Nanobody variants against an acyl carrier protein

The target is an acyl carrier protein from Ruminococcus: MKVDIERVIEIIREELCVDDDVEINGDTKLRQELEMDSLDTISLISALEDEYDINEELNYTDLITVNDIVDVIKQYV

The starting nanobody, numbered sequentially along its chain, is: EVQLQESGGGLVQAGGSLRLSCAASGSIDSNNTNGWYRQAPGKQREVVAVIFASGWALYVDSVKGRFTISRDNAKNTVYLQMNSLKPEDTAVYYCNVFYRSRGRNFEWGKGTLVTVSS

The two are predicted to dock like this:
Amino acid sequence: MKVDIERVIEIIREELCVDDDVEINGDTKLRQELEMDSLDTISLISALEDEYDINEELNYTDLITVNDIVDVIKQYV
Amino acid sequence: EVQLQESGGGLVQAGGSLRLSCAASGSIDSNNTNGWYRQAPGKQREVVAVIFASGWALYVDSVKGRFTISRDNAKNTVYLQMNSLKPEDTAVYYCNVFYRSRGRNFEWGKGTLVTVSS
């Protein structure tokens, strides 16, 4: 299954409630630029599991940028 | 509307065990994400354990190997088995449920106090 960064960005924008006028790209930092907190993290992980049918532990603690999310998801598709 | 009721808290000596329960009432879909959080005096509420809809579980490092989250969907109940308790585990423990059917919905229990004496 191909991991589409634009779809990942859609999921991030929805789960973190990011305004449409805020730019998100592969280098965007989740905590520093999008202010992701612990509840946001749970919401995002849950959404990614649903989207990509992930049934095992994600290594999310090292997720700093959007590209990191894409790279991790590629391991499970 | 979902209501959550925690039970099983109390006073226990270090090295002891407790099992917390979180019963859900009201209309709730199965396969939700459930969690246990805790708040010690003067500290922010922190995640302890989460069990995702897929069934895998996430733990904060300080409790790995000692705590186990589990879920009984038939009873709408989530458990936290706490073994090898330390005084640092003393806190009010909250359960929650997360679902996305109408945006981001976190419903919280009222909390149960766990006190671990040395």

All structures and binding effects here are computed rather than measured, and the predictions may be mistaken.

1. What happens with aspartate in place of the binder's Asn31 and arginine in place of Ser54? Asn31 has no steady contact, while Ser54, in CDR2, hydrogen-bonds to the target's Glu49 and rests against Asn55. The variant ranks higher and becomes the template. Arg54 forms salt bridges with the target's Asp50 and Asp53, and its backbone bonds to Glu49. Asp31 makes no lasting contact, so positive charge beside an acidic patch is the likelier cause, though neither edit is tested alone.

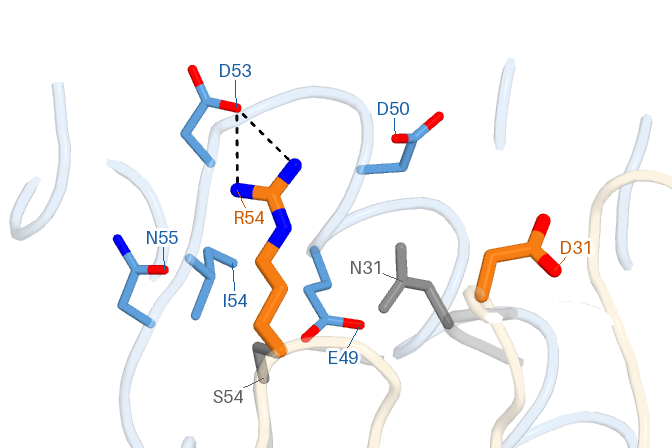
Arginine in place of Ser54, in the variant with Asp31, near the target's Glu49, Asp50 and Asp53, with old side chains gray, new ones orange and target residues blue. Dashes in these pictures mark polar contacts in a single prediction; the text counts only contacts that most of the models share.

2. How does arginine fare in place of the binder's Phe52, which packs against Ile42, Ile45 and Ser46 on a target helix? It is predicted to be very harmful, and no reliable complex emerges. The target is acidic overall, but this spot is largely nonpolar and probably a poor place to bury a charge.

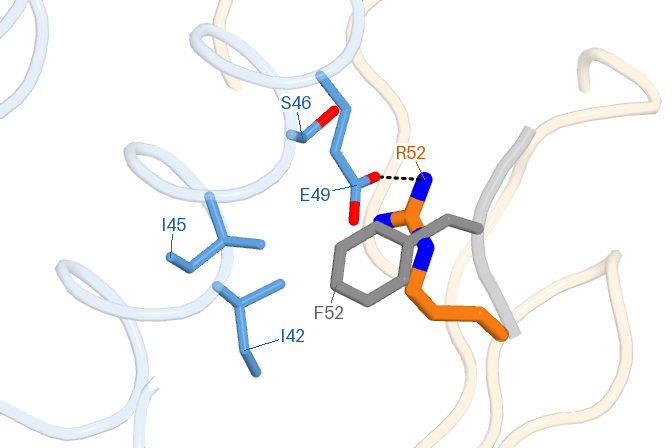
Arginine in place of Phe52, with the target's Ile42, Ile45, Ser46 and Glu49.

3. What about leucine in place of Phe52, with serine in place of Trp56? The phenyl ring covers that same helix patch, while Trp56 hydrogen-bonds to the target's Glu49 and lies against it, Ile45 and Asn55 through Glu57. This variant ranks far lower, with no dependable pose. Both edits remove an aromatic ring, and this pairing cannot tell us which loss matters.

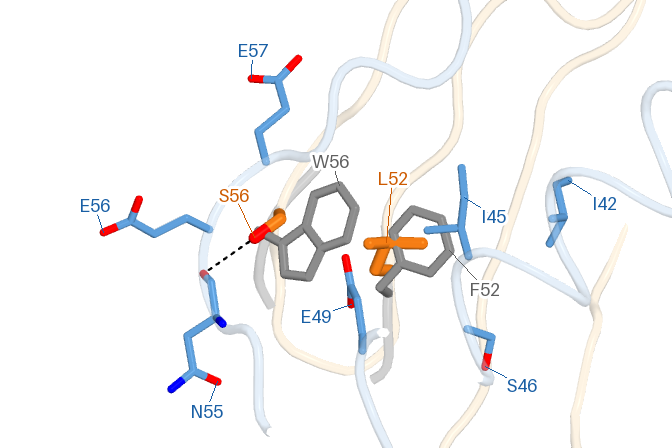
Leucine in place of Phe52 and serine in place of Trp56, with the target's Ile42, Ile45, Glu49 and Glu56.

4. How would isoleucine in place of Phe52 do alongside proline in place of Ala53? Phe52 sits on the target's Ile42, Ile45 and Ser46, and Ala53 only grazes Glu49. Binding is predicted to be much weaker, and the nanobody cannot be placed with confidence. Isoleucine may cover the helix poorly, or proline, which is rigid and lacks a backbone NH, may distort the loop.

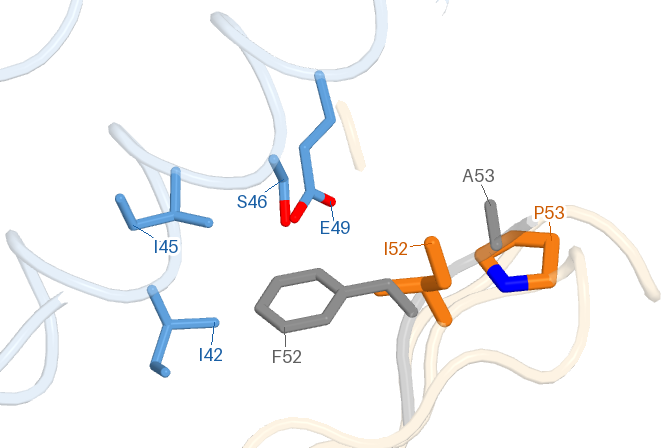
Isoleucine in place of Phe52 and proline in place of Ala53, with the target's Ile42, Ile45, Ser46 and Glu49.

5. What comes of leucine in place of Thr33, in CDR1, and serine in place of Ala53? Thr33 just brushes the target's Ile42 and Ser46, as Ala53 does Glu49. The pair is predicted to be harmful. The new residues stay equally marginal; elsewhere, the binder's Phe98 leaves the target's Ser46 while Val47 and Arg54 gain contacts. These mixed shifts offer no clear explanation.

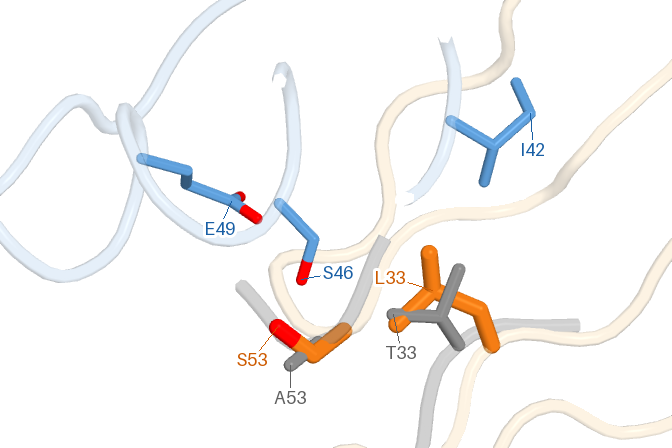
Leucine in place of Thr33 and serine in place of Ala53, with the target's Ile42, Ser46 and Glu49.

6. What does serine in place of Trp56 do alone? The tryptophan spreads over the target's Ile45, Glu49 and Asn55 through Glu57, hydrogen-bonding to Glu49. The variant is predicted to bind much more tightly and is the new template. Ser56 bonds to Glu49 through side chain and backbone, and to the target's backbone at Ile54 and Glu56. The binder's framework Tyr37 also gains Ser38 and Ile42 as partners. A small polar residue probably lets CDR2 settle against the target's backbone. Variant 3's loss now points to Leu52.

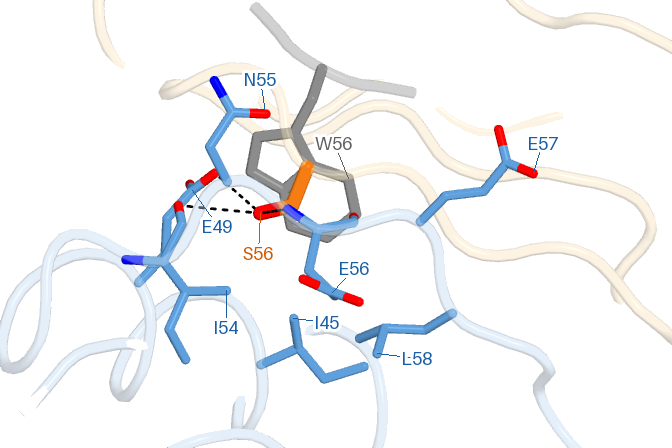
Serine in place of Trp56, with the target's Glu49, Ile54 and Glu56.

7. What is the effect of glycine in place of Phe52, whose ring still lies on the target's Ile42, Ile45 and Ser46? The variant ranks far lower and yields no trustworthy pose. Removing the side chain presumably leaves a cavity and loosens the loop. Since no replacement tried here holds up, the broad nonpolar ring itself seems to matter.

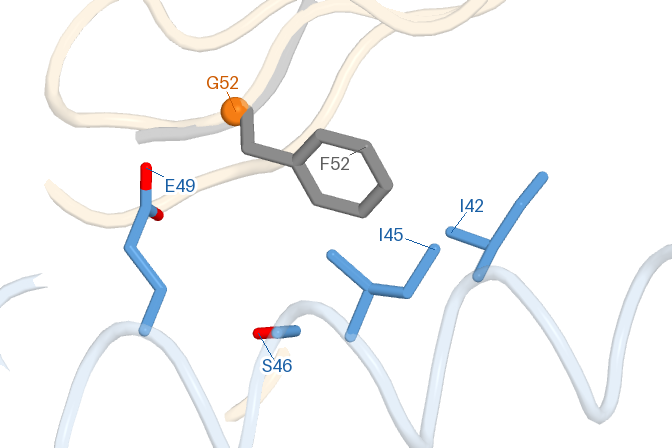
Glycine in place of Phe52, overlaid on the template's pose, with the target's Ile42, Ile45 and Ser46.

8. Where does leucine in place of both Ser56 and Phe106 lead? Ser56 hydrogen-bonds to the target's Glu49, Ile54 and Glu56, while Phe106, in CDR3, packs against Leu39 and Ile42. Together the edits are predicted to be very harmful. Leu56 packs widely but keeps only its backbone bond to Glu49, Leu106 misses Ile42, and the binder's Tyr37 loses the target's Ser38 and Leu39. As with tryptophan, bulk at 56 may be a poor substitute for hydrogen bonds, though Leu106 could share the blame.

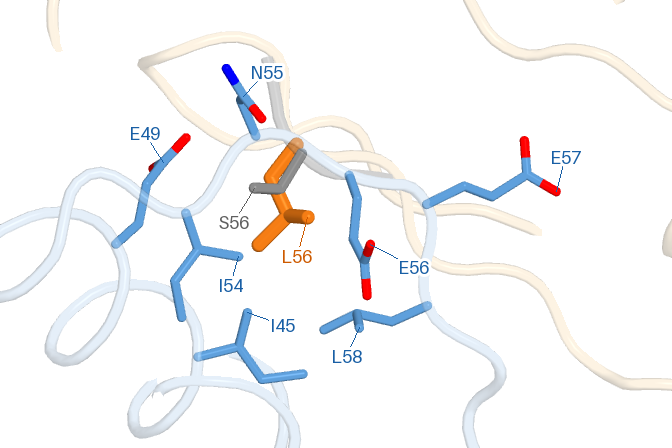
Leucine in place of Ser56, with the target's Ile45, Glu49, Ile54 and Glu56.

9. And isoleucine in place of Arg54, again with leucine in place of Phe106? Arg54 pairs with the target's Asp50 and Asp53, and Phe106 covers Leu39 and Ile42. Predicted binding is far weaker, with no convincing arrangement of the chains. Isoleucine cannot form salt bridges, a plausible cause, but the smaller side chain at 106 may contribute too.

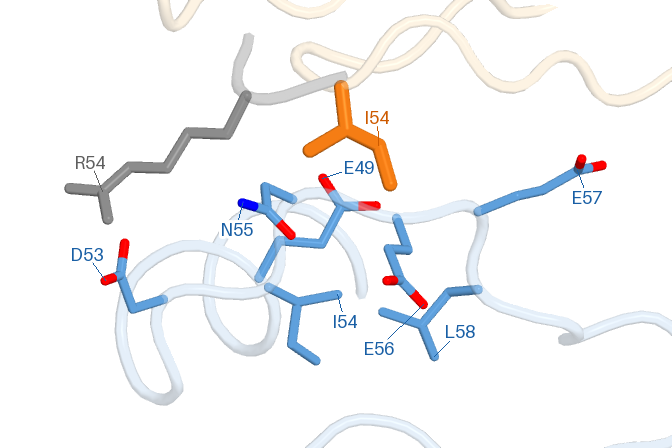
Isoleucine in place of Arg54, with the target's Glu49, Asp53 and Ile54.

10. What follows from lysine in place of Tyr59 and aspartate in place of Asn96? Tyr59 leans on the target's Glu57 and pairs backbone to backbone with its Leu58 and Tyr60; Asn96 scarcely reaches Leu39. The variant ranks lower. Lys59 keeps the backbone pairing but not the Glu57 contact, Asp96 has no steady partner, and the binder's Tyr37 loses Ser38. Added negative charge near an acidic target could be unfavorable, but the edits' effects cannot be separated.

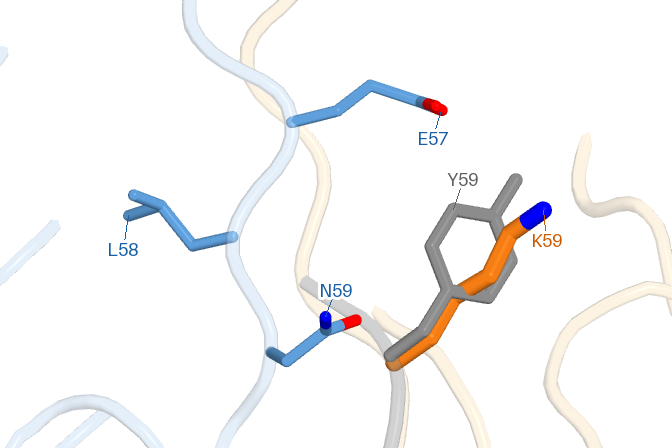
Lysine in place of Tyr59, with the target's Glu57, Leu58 and Asn59.

11. How much difference does valine make in place of the binder's Leu58, which nestles among the target's Ile45, Leu58 and Tyr60? This edit is predicted to be very harmful. Val58 touches Glu57 and Tyr60 but neither of the target's Ile45 and Leu58, and the binder's Tyr37 and Val47 lose Ser38. Valine is probably too short to fill this hydrophobic pocket.

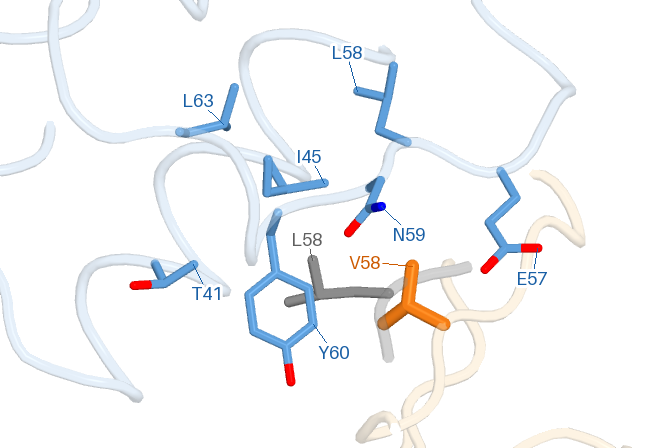
Valine in place of the binder's Leu58, with the target's Ile45, Leu58 and Tyr60.

12. How does tyrosine perform in place of Arg54, the partner of the target's Glu49, Asp50 and Asp53? It ranks far lower, and the complex has no well-defined pose. This edit isolates position 54, and suggests that size and a hydroxyl cannot stand in for a flexible, positively charged side chain among carboxylates.

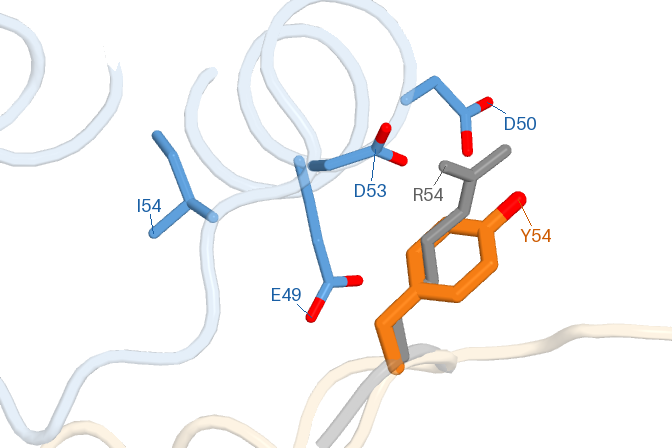
Tyrosine in place of Arg54, overlaid on the template's pose, with the target's Glu49, Asp50 and Asp53.

13. What of asparagine in place of Arg54 and leucine in place of Tyr59? The arginine bridges to the target's Asp50 and Asp53, while the tyrosine touches Glu57 and pairs with the neighboring backbone. The variant is predicted to bind much more weakly. Asn54 hydrogen-bonds to the target's Glu49 and Ile54 backbone, but the salt bridges vanish. Leu59 loses the backbone pairing and only skims Glu57. Either loss could account for the drop.

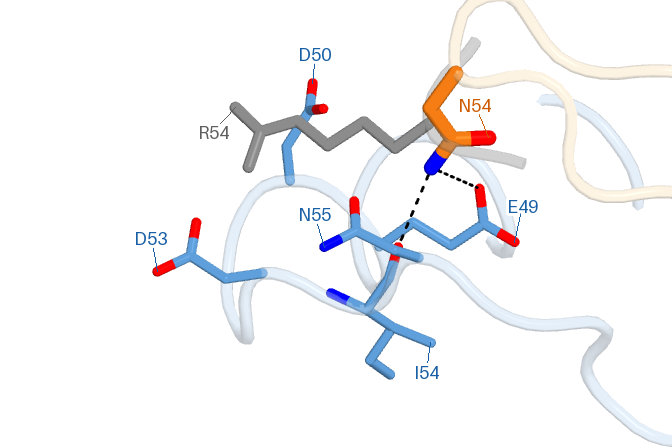
Asparagine in place of Arg54, with the target's Glu49, Asp50, Asp53 and Ile54.

14. What happens in CDR3 with phenylalanine in place of Arg104 and glycine in place of Phe106? Arg104 forms a salt bridge with the target's Asp40, bonds to Glu15's backbone and touches Ser43; Phe106 lies over Leu39 and Ile42. The combination is predicted to be very harmful, leaving no credible pose. Losing a charge pair and hydrophobic cover together probably unmoors the loop, with each edit's share unknown.

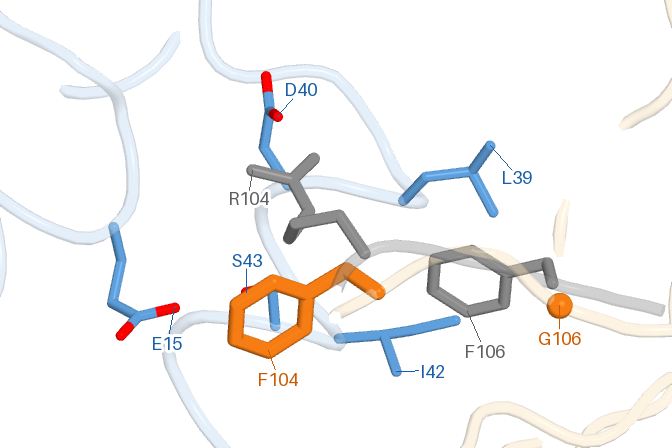
Phenylalanine in place of Arg104 and glycine in place of Phe106, overlaid on the template's pose, with the target's Glu15, Leu39, Asp40 and Ile42.

15. How about threonine in place of Ala57 and methionine in place of Tyr59? Both old residues pair with the backbone of the target's strand, Ala57 at Glu56 and Leu58, and Tyr59 at Leu58 and Tyr60; the tyrosine also touches Glu57. The variant ranks higher and takes over as template. The pairing survives, the Glu57 contact goes, and the binder's Val60 now meets the target's Tyr60. Threonine's preference for strands might steady the pairing, but neither edit can be credited separately.

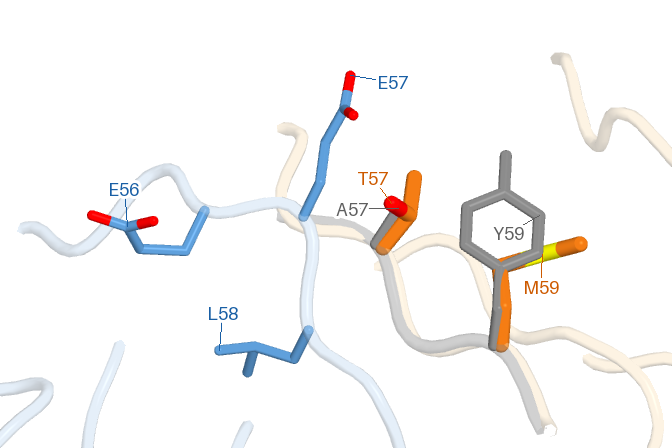
Threonine in place of Ala57 and methionine in place of Tyr59, with the target's Glu56, Glu57 and Leu58.

16. What results from glutamine in place of the binder's Leu58 and tryptophan in place of Phe106? The leucine contacts the target's Ile45, Leu58 and Tyr60, and the phenylalanine its Leu39 and Ile42. The variant ranks far lower. Trp106 keeps both partners, whereas Gln58 trades packing on the target's Ile45 and Leu58 for a bond to that leucine's backbone and contact with Glu57. The resemblance to valine suggests a poorly filled pocket, although tryptophan is not cleared.

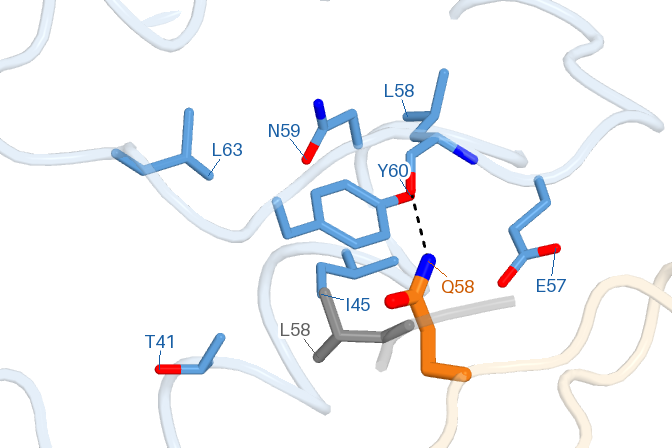
Glutamine in place of the binder's Leu58, with the target's Ile45, Leu58 and Tyr60.

The best design is variant 15, which carries Asp31, Arg54, Ser56, Thr57 and Met59 and ranks far higher than the start, with a confidently predicted interface: EVQLQESGGGLVQAGGSLRLSCAASGSIDSDNTNGWYRQAPGKQREVVAVIFARGSTLMVDSVKGRFTISRDNAKNTVYLQMNSLKPEDTAVYYCNVFYRSRGRNFEWGKGTLVTVSS

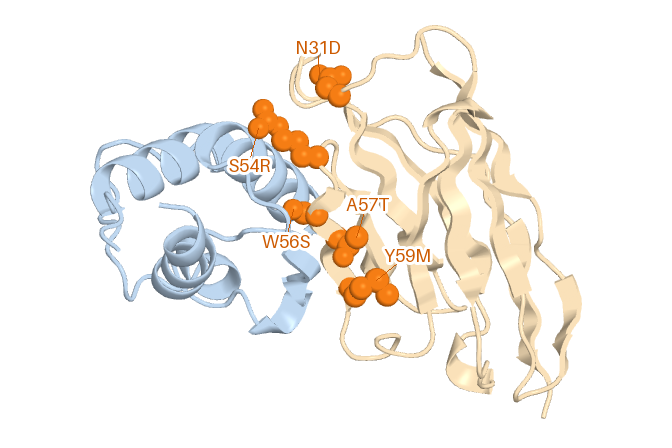
The final complex, with the target pale blue, the binder pale orange and side chains that differ from the start as orange spheres.

What does this target want from a binder? The predictions favor a hydrophobic center: the binder's Phe52 on the target's Ile42 and Ile45, and its Leu58 reaching Ile45, Leu58 and Tyr60. The binder's Tyr37, Phe106 and Trp108 add aromatic cover over Leu39, though none is tested alone.

Around that center, they favor positive charge: the binder's Arg54 facing the target's Asp50 and Asp53, with Arg100 modelled against Glu15 and Asp50, and Arg104 against Asp40. Binder position 56 does best small and polar, hydrogen-bonding to Glu49 and the target's backbone, while Thr57 and Met59 pair with the target's strand.

The predictions argue against shrinking or charging Phe52, shortening the binder's Leu58 or making it polar, neutralizing Arg54, and putting bulk at 56.